# Fitting a minibinder to a VanZ-like protein

The surface this binder covers is largely a stretch of hydrophobic helices, bordered by loops that carry charged side chains. It belongs to a VanZ-like domain-containing protein from the FCB group of bacteria, and the binder is a 70-residue miniprotein with three helices.

Target sequence: MTRRLLKRAFPLLVAAGIFYLSHQPSLMVVPPLFPHQDKVLHMAEYFLLIVAMFVNRDLYRGRRLPSVLFTIGMLYALSDEIHQSFIPGRDCSPLDLAADAAGLAAGLAVCLSYSRKHGGPA

Starting binder: DDDDFDKKLLKIQKKVAKKLKKKLKKMGASPNVIEMIEWYEKFIDPNEDYDDDDDYDEFVDKLVDIILGV

Predicted starting complex, target first:
């Protein structure tokens, strides 16, 4: 019970964390150390999100799981970027959404590679 | 088959993007938001142009409302 609940909560908590960070007026938690650091953070956030969703793949047994997860991830990213654009001092661009997409794609690729190699049950 | 399902997912995403763009322009959203959505439209399927039909309209409307928080 508890482990299944935590497993189901994982992607929701990651999504909530992404939403929280997107709505901060500045990135005080991760100070700017190099150019495009915010793009790397976008990639890392969405990498984690799709990994969290993949952990819950037992909820969907179809062969089109990669397409479903990527679609859900992209729609969430679009929503998050739109909302972020209304925060004073924050903006959005195609590059932001592209970083989100790259993170989702990379996370999905790793999860699919791991699943084929280990063949573990969900 | 699998190709038909993927086409349905792309259609839903394109319709969501179109409705978001229309509503956000009406709300006075910045050009940056519109540019991002236009990038998204090309990213998901640069070559496919979907009919302006009623397929999935209710589902798409719900998604748009959730995304805009209304």
């Amino acid at each position: 019970m508890t482990r299944r609940l935590l497993k189901r909560a994982f992607p929701l908590l990651v999504a909530a964390g992404i939403f929280y960070l997107s709505h901060q007026p500045s990135l005080m938690v991760v100070p700017p150390l190099f150019p495009h650091q915010d793009k790397v953070l976008h990639m890392a956030e969405y990498f984690l999100l799709i990994v969290a969703m993949f952990v819950n793949r037992d909820l969907y047994r179809g062969r089109r799981l990669p397409s479903v997860l990527f679609t859900i991830g992209m729609l969430y990213a679009l929503s998050d970027e739109i909302h972020q654009s209304f925060i004073p001092g924050r903006d959005c661009s195609p590059l932001d959404l592209a970083a989100d997409a790259a993170g989702l794609a990379a996370g999905l690729a790793v999860c699919l590679s791991y699943s084929r190699k280990h063949g573990g049950p969900a | 088959d699998d190709d038909d399902f993927d086409k349905k997912l792309l259609k839903i995403q394109k319709k969501v993007a179109k409705k978001l763009k229309k509503k956000l322009k009406k709300m006075g959203a910045s050009p940056n938001v519109i540019e991002m959505i236009e990038w998204y439209e090309k990213f998901i399927d640069p070559n496919e142009d979907y009919d302006d039909d009623d397929d999935y309209d209710e589902f798409v409307d719900k998604l748009v409302d959730i995304i805009l928080g209304v």

Every structure here is modelled, and each effect on binding is a computer's judgment of that model, never a measurement. Each variant makes its swaps in the incumbent, the best binder so far, and is compared with it.

## 1. I44->V

Problem: Binder I44, in helix 2, has no lasting contact with the target. What does I44->V do?

Solution: Predicted binding is essentially unchanged, so the starting design stays. V44 also stays clear of the target. Elsewhere, binder D2 and D6 gain salt bridges to target R63 and R64 respectively, and binder L9 reaches target V68, while binder F43 loses target A101.

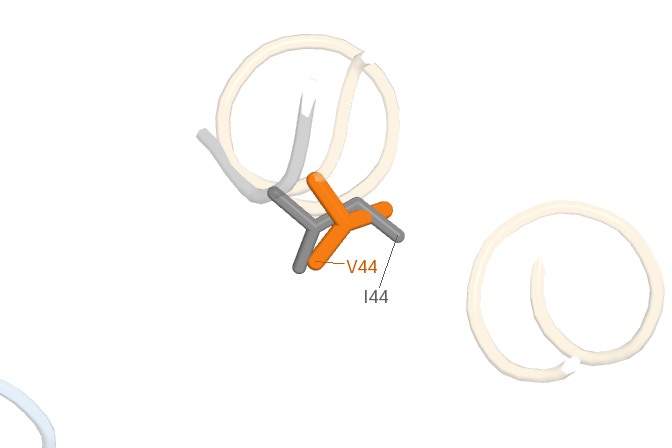
I44->V, with no target residue near enough to draw; close-ups show old side chains gray, new ones orange and target residues blue. The close-ups each come from a single predicted structure, whose polar contacts are dashed; the discussion ignores those that don't recur across predictions.

## 2. V16->M and M36->V

Problem: In helix 1, binder V16 grazes target L75. In helix 2, M36 nestles among target E81, C92, S93 and L97. How do V16->M and M36->V fare together?

Solution: Predicted binding is far weaker, and the model cannot place the binder reliably. Short, branched valine probably lacks methionine's reach, though the larger M16 may also crowd the interface.

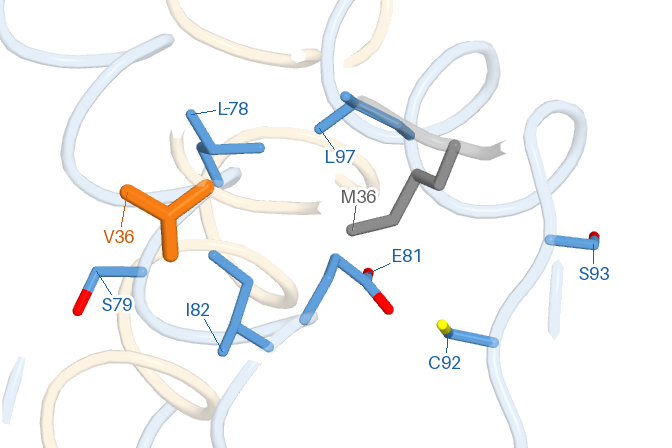
M36->V, overlaid on the earlier pose, near target E81, C92, S93 and L97.

## 3. D6->H, L9->Y and M36->I

Problem: In helix 1, binder D6 hydrogen-bonds to target S67, and L9 rests against target S67 and T71. Binder M36 sits by target C92 and L97. What follows from D6->H, L9->Y and M36->I?

Solution: The trio is predicted to impair binding severely, leaving no dependable pose. Histidine removes an acid near target arginines, tyrosine adds bulk, and isoleucine is stiffer than methionine. Any of these could be responsible.

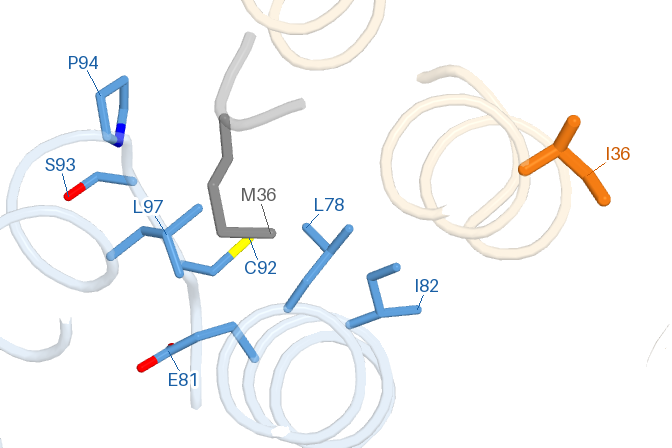
M36->I, overlaid on the earlier pose, near target E81, C92, P94 and L97.

## 4. L20->I and Y40->Q

Problem: Binder L20, in helix 1, lies against target L78 and I82. Y40, in helix 2, covers target M74, L78 and L97. What about L20->I with Y40->Q?

Solution: Predicted binding is much weaker, and the binder's placement becomes uncertain. Glutamine offers a polar amide where a broad ring met greasy side chains, a plausible mismatch, but I20 may share the blame.

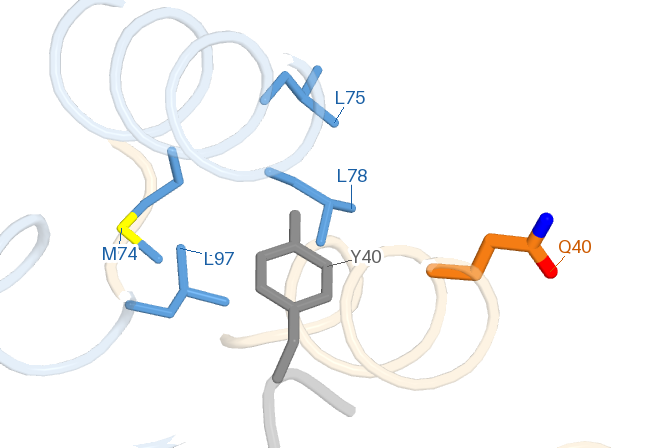
Y40->Q, overlaid on the earlier pose, near target M74, L75, L78 and L97.

## 5. F5->M, L9->F and I37->R

Problem: Binder F5, in helix 1, leans on target R64 and V68, and L9 on target S67 and T71. I37, in helix 2, just brushes target L78 and I82. How do F5->M, L9->F and I37->R play out?

Solution: They are predicted to impair binding greatly, and no trustworthy pose emerges. Arginine brings charge to a hydrophobic spot, while the other swaps reshape helix 1's contact face. Their effects cannot be separated.

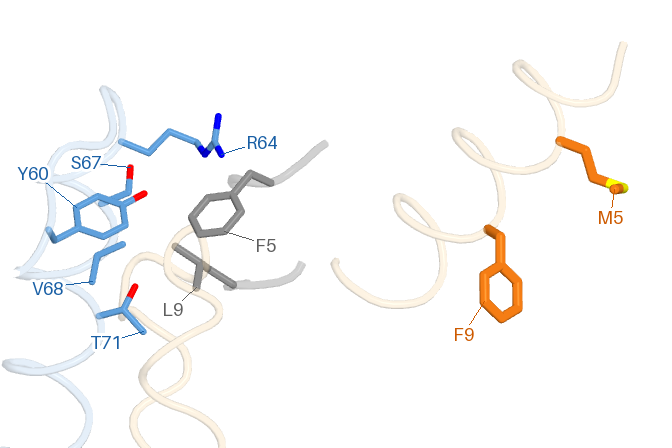
F5->M and L9->F, overlaid on the earlier pose, near target R64, S67, V68 and T71.

## 6. D3->L

Problem: Binder D3, in the acidic start of helix 1, makes no regular target contact. What does D3->L bring?

Solution: Predicted binding is stronger, and this variant becomes the incumbent. L3 stays off the target, but binder D2 and D6 gain salt bridges to target R63 and R64, and binder L9 meets target V68. Variant 1 gained these too without benefit, so contacts alone do not explain the result. Perhaps leucine steadies the helix by thinning a cluster of like charges.

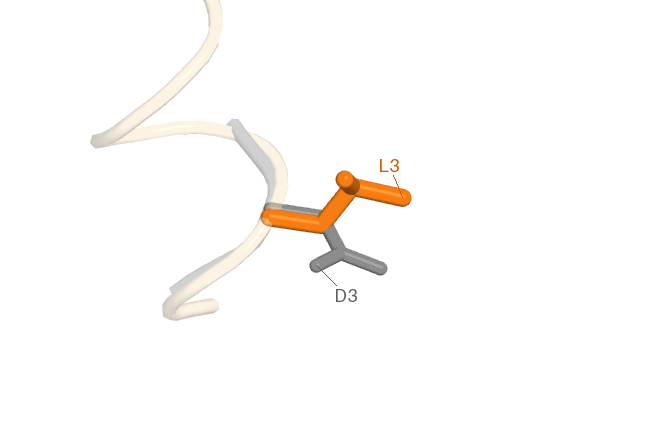
D3->L, with no target residue near enough to draw.

## 7. F59->L

Problem: Binder F59, in helix 3, does not consistently touch the target. Does F59->L matter?

Solution: Predicted binding holds about level, and the incumbent stays. L59 finds no target partner either. Binder F5 now touches target R63, with no evident benefit.

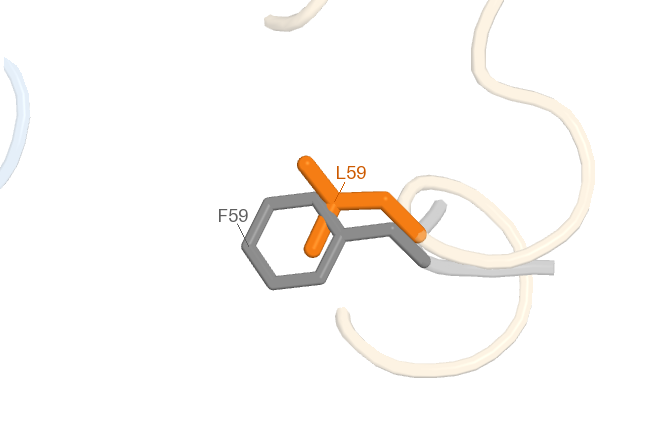
F59->L, with no target residue in range.

## 8. Q13->I and L24->I

Problem: In helix 1, binder Q13 lies against target T71, and L24 against target I82 and F86 in the starting model. What happens with Q13->I and L24->I?

Solution: Predicted binding is far weaker, with no credible docked arrangement. Isoleucine branches close to the backbone, which may spoil the fit at either site, and at position 13 it also removes a polar group beside the target's threonine.

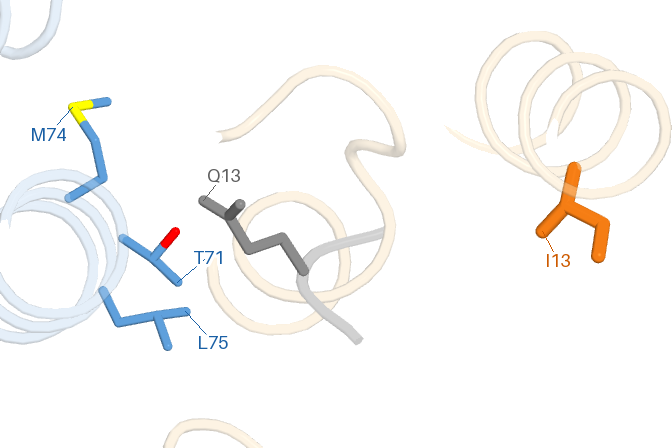
Q13->I, overlaid on the earlier pose, near target T71, M74 and L75.

## 9. D2->Y and L9->M

Problem: Binder D2, in helix 1, forms salt bridges with target R63 and R64. Binder L9 now rests on target S67 and V68. What do D2->Y and L9->M do?

Solution: The pair is predicted to impair binding sharply. Y2 still lies against target R64, but the salt bridges are gone, and M9 touches target T71 instead of leucine's partners. The lost charge pairing is a likely cause, though the altered packing may contribute.

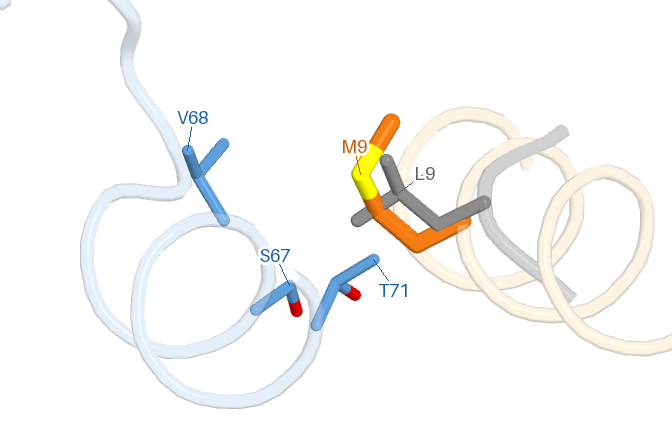
L9->M near target S67, V68 and T71.

## 10. E58->D and V60->A

Problem: Binder E58 and V60, in helix 3, have no persistent target contacts. What comes of E58->D and V60->A?

Solution: Little changes in predicted binding, so neither swap is kept. The shorter side chains also stay off the target, which may be why they are tolerated. Binder L20 regains contact with target I82.

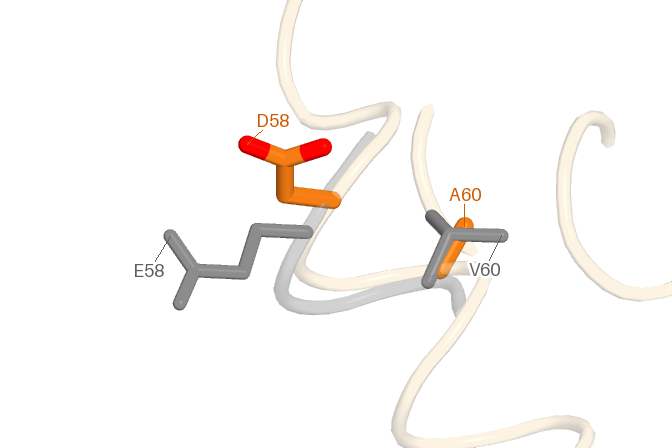
E58->D and V60->A, with no target residue close by.

## 11. I67->N and L68->M

Problem: Late in helix 3, binder I67 touches target S79 and makes a backbone hydrogen bond with target H83. L68 has no stable target partner. How do I67->N and L68->M compare?

Solution: Predicted binding is weaker. Yet N67 keeps those contacts and adds a hydrogen bond to target S79, while M68 stays unengaged. Binder V16 and M36 also gain contact with target L75 and I82 respectively. The contacts do not explain the loss, though burying a polar amide can cost more than its hydrogen bond repays.

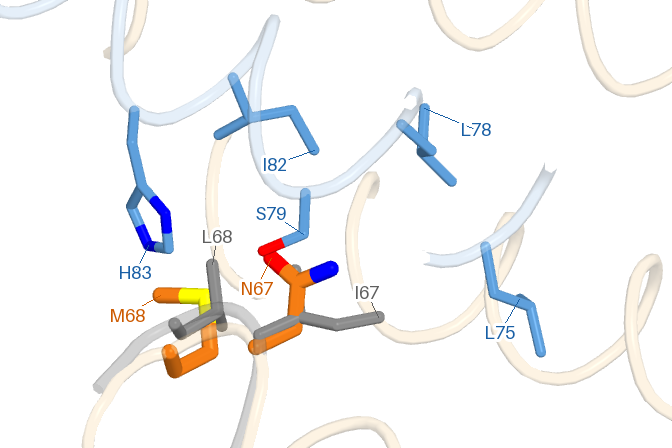
I67->N and L68->M near target L78, S79, I82 and H83.

## 12. D6->R and L20->K

Problem: Binder D6 now pairs with target R64 as well as hydrogen-bonding to target S67. Binder L20 sits on target L78. What is the effect of D6->R and L20->K?

Solution: Predicted binding is much weaker, and the model settles on no convincing pose. R6 would face a like charge, and K20 would bring charge against a leucine. Either could be enough.

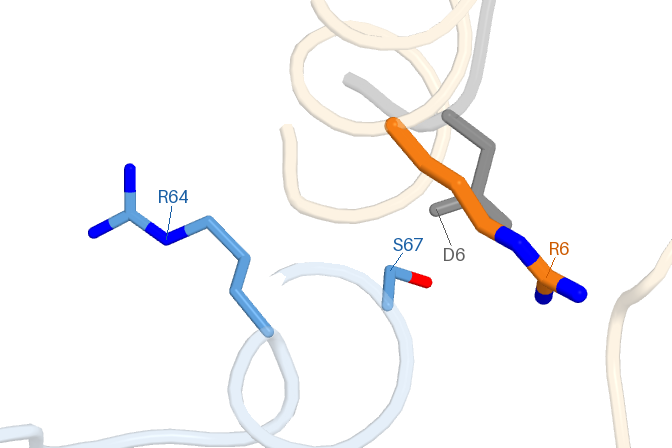
D6->R near target R64 and S67.

## 13. Q13->I, N32->R and M36->F

Problem: Binder Q13 touches target T71, and N32, in helix 2, hydrogen-bonds to target D91. Binder M36 contacts target E81, C92, S93, P94 and L97. Where do Q13->I, N32->R and M36->F lead?

Solution: Together they are predicted to impair binding heavily, and the pose is unresolved. Arginine could in principle pair with target D91, but no benefit shows here. Every variant replacing M36 has fared badly, hinting that its slim, flexible chain matters, although each carried other swaps.

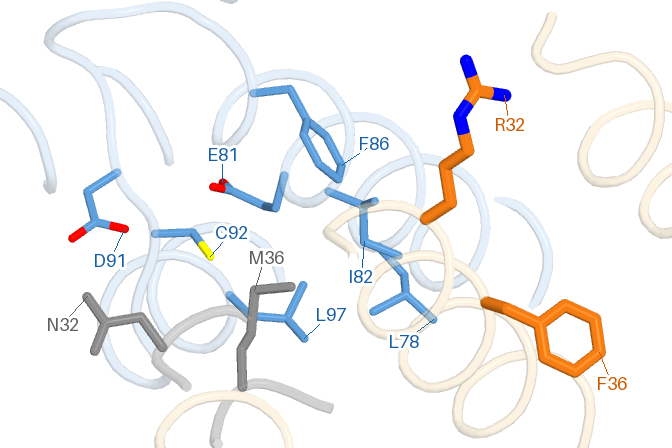
N32->R and M36->F, overlaid on the earlier pose, near target E81, D91, C92 and L97.

## 14. D2->G and Q13->L

Problem: Binder D2 pairs with target R63 and R64, and Q13 sits against target T71. What results from D2->G and Q13->L?

Solution: Predicted binding is far weaker, and the binder shifts. L13 still touches target T71, but G2 only skims target R61, G62 and R63. Binder F5 and D6 move to target Y60, giving up their contacts with target R64 and V68 and with S67, respectively. Binder N32 gains a hydrogen bond to the backbone of target C92. Losing the acid may unmoor helix 1, though L13 cannot be cleared.

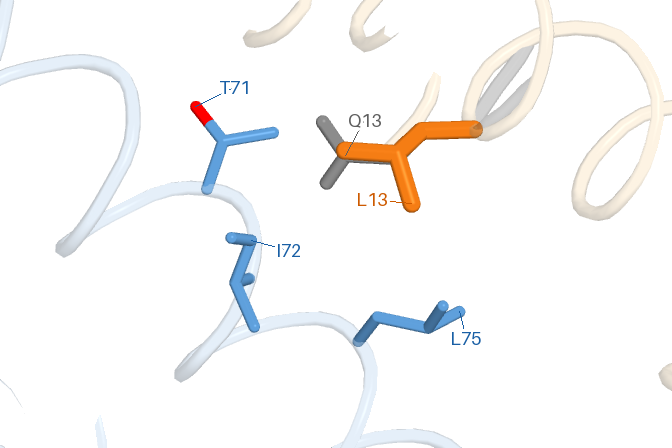
Q13->L, with the old binder overlaid on the new pose, near target T71, I72 and L75.

## 15. Y40->M

Problem: Binder Y40 spans target M74, L78 and L97. How does Y40->M do on its own?

Solution: This single swap is predicted to impair binding drastically, leaving no reliable pose. Methionine is hydrophobic, so greasiness alone seems insufficient. Together with the glutamine of variant 4, this suggests that the site needs tyrosine's broad, rigid shape.

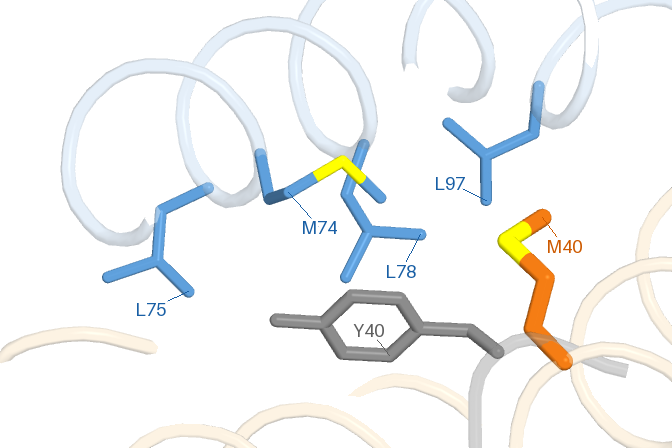
Y40->M, overlaid on the earlier pose, near target M74, L75, L78 and L97.

## 16. D1->S and F59->L

Problem: Binder D1, ahead of helix 1, makes a backbone hydrogen bond with target R63, while F59 stays off the target. What do D1->S and F59->L produce?

Solution: Predicted binding is stronger, and both swaps enter the incumbent. S1 keeps the backbone bond, L59 remains unengaged, and binder F5 gains target R63. F59->L alone gave that same contact without benefit, which points to serine or the combination. Serine may cap the helix with less charge crowding.

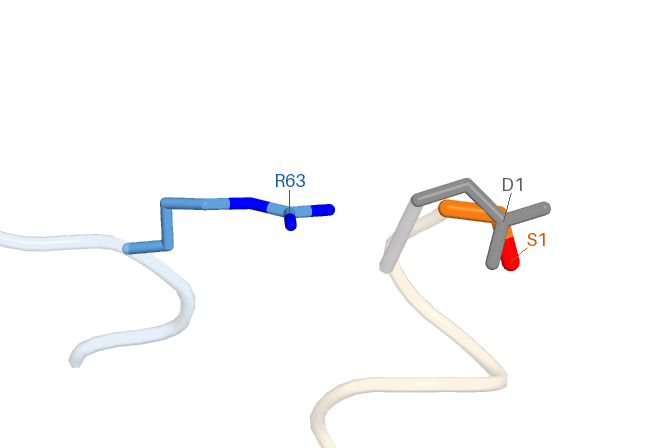
D1->S beside target R63.

## 17. D2->Y and Q13->I

Problem: Binder D2 retains its salt bridges to target R63 and R64, and Q13 now hydrogen-bonds to target T71. What happens under D2->Y and Q13->I?

Solution: Predicted binding is far weaker, and the binder has no well-defined position. Tyrosine cannot form the salt bridges, nor isoleucine the hydrogen bond. Both swaps appeared in earlier poor variants, but neither is tested alone.

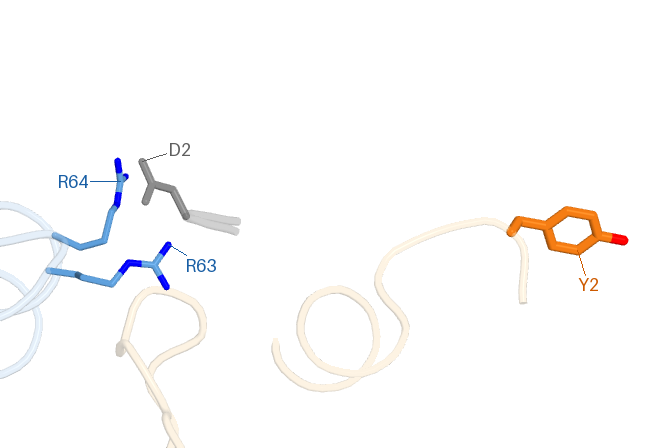
D2->Y, overlaid on the earlier pose, near target R63 and R64.

## 18. I67->F

Problem: Binder I67 touches target S79, with a backbone hydrogen bond to target H83. What does I67->F change?

Solution: The swap is predicted to impair binding. F67 keeps both contacts and extends to target L75 and L78, so lost contacts are not the explanation. The ring may fit awkwardly between the helices. With asparagine also in a poorer variant, a medium-sized aliphatic side chain seems preferable here.

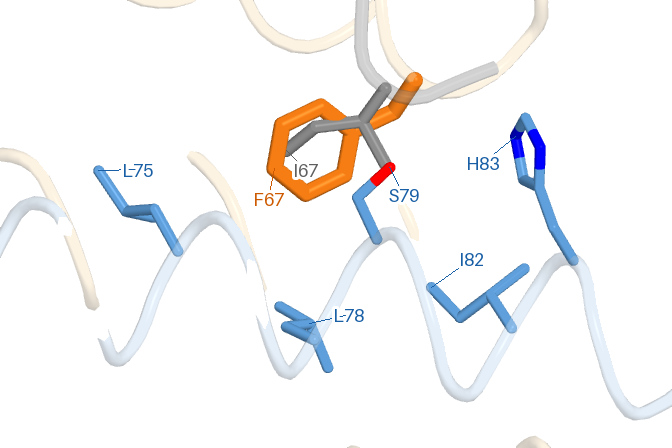
I67->F near target L75, L78, S79 and H83.

## 19. I37->V, I44->V and D51->L

Problem: Binder I37 lightly touches target L78 and I82. Neither I44 nor D51, in the loop before helix 3, engages the target. How do I37->V, I44->V and D51->L turn out?

Solution: They are predicted to improve binding, and all are kept. V37 retains its light touch, V44 stays clear, and L51 packs against target F70. Binder M36 gains target I82, and binder D54 forms a salt bridge with target R64. Leucine on an aromatic ring is an appealing explanation, and I44->V alone changed little earlier, but no variant isolates L51 or V37.

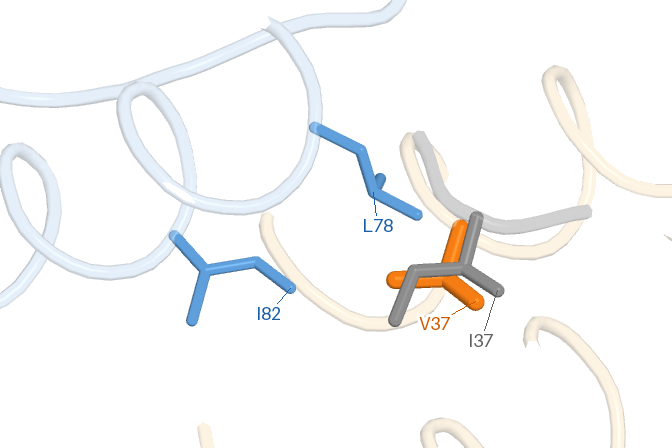
I37->V near target L78 and I82.

## What this target wants

The best design is variant 19, carrying D1->S, D3->L, I37->V, I44->V, D51->L and F59->L. Its predicted binding is far stronger than the starting design's, and its interface is modelled with confidence.

Final binder: SDLDFDKKLLKIQKKVAKKLKKKLKKMGASPNVIEMVEWYEKFVDPNEDYLDDDDYDELVDKLVDIILGV

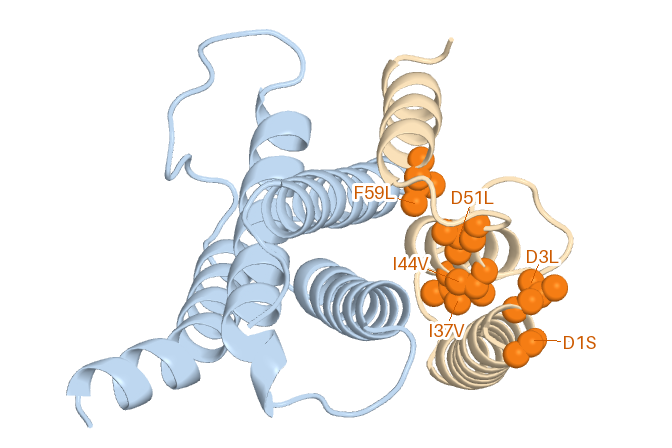
The final complex, with the target pale blue, the binder pale orange and side chains changed from the start as orange spheres.

In this model, helix 3 lies differently. Binder Y56, L59, V60 and L63 cover target F70 and the alanine-rich helix from A98 to L112, while binder I67 now meets target K39, A98 and A99. Small alanines leave room for such hydrophobic side chains, but the swaps were not tested against this arrangement.

The predictions favor a hydrophobic center on helix 2: tyrosine at binder position 40 over target M74, L78 and L97, and probably flexible methionine at 36. Binder W39 and F43 extend that patch, though neither was varied. On helix 1, they favor acids at 2 and 6 facing target R63 and R64, glutamine at 13 by target T71, and the original hydrophobic residues at 5, 9, 20 and 24. These preferences rest on combined swaps and are less certain than that for Y40.

The predictions also favor isoleucine at 67 and fewer aspartates where the side chain has no partner, as at 1, 3 and 51. They argue against removing acids that pair with the target's arginines, placing charge against its hydrophobic helices, shrinking the ring at 40, or assuming that an extra contact makes a better fit.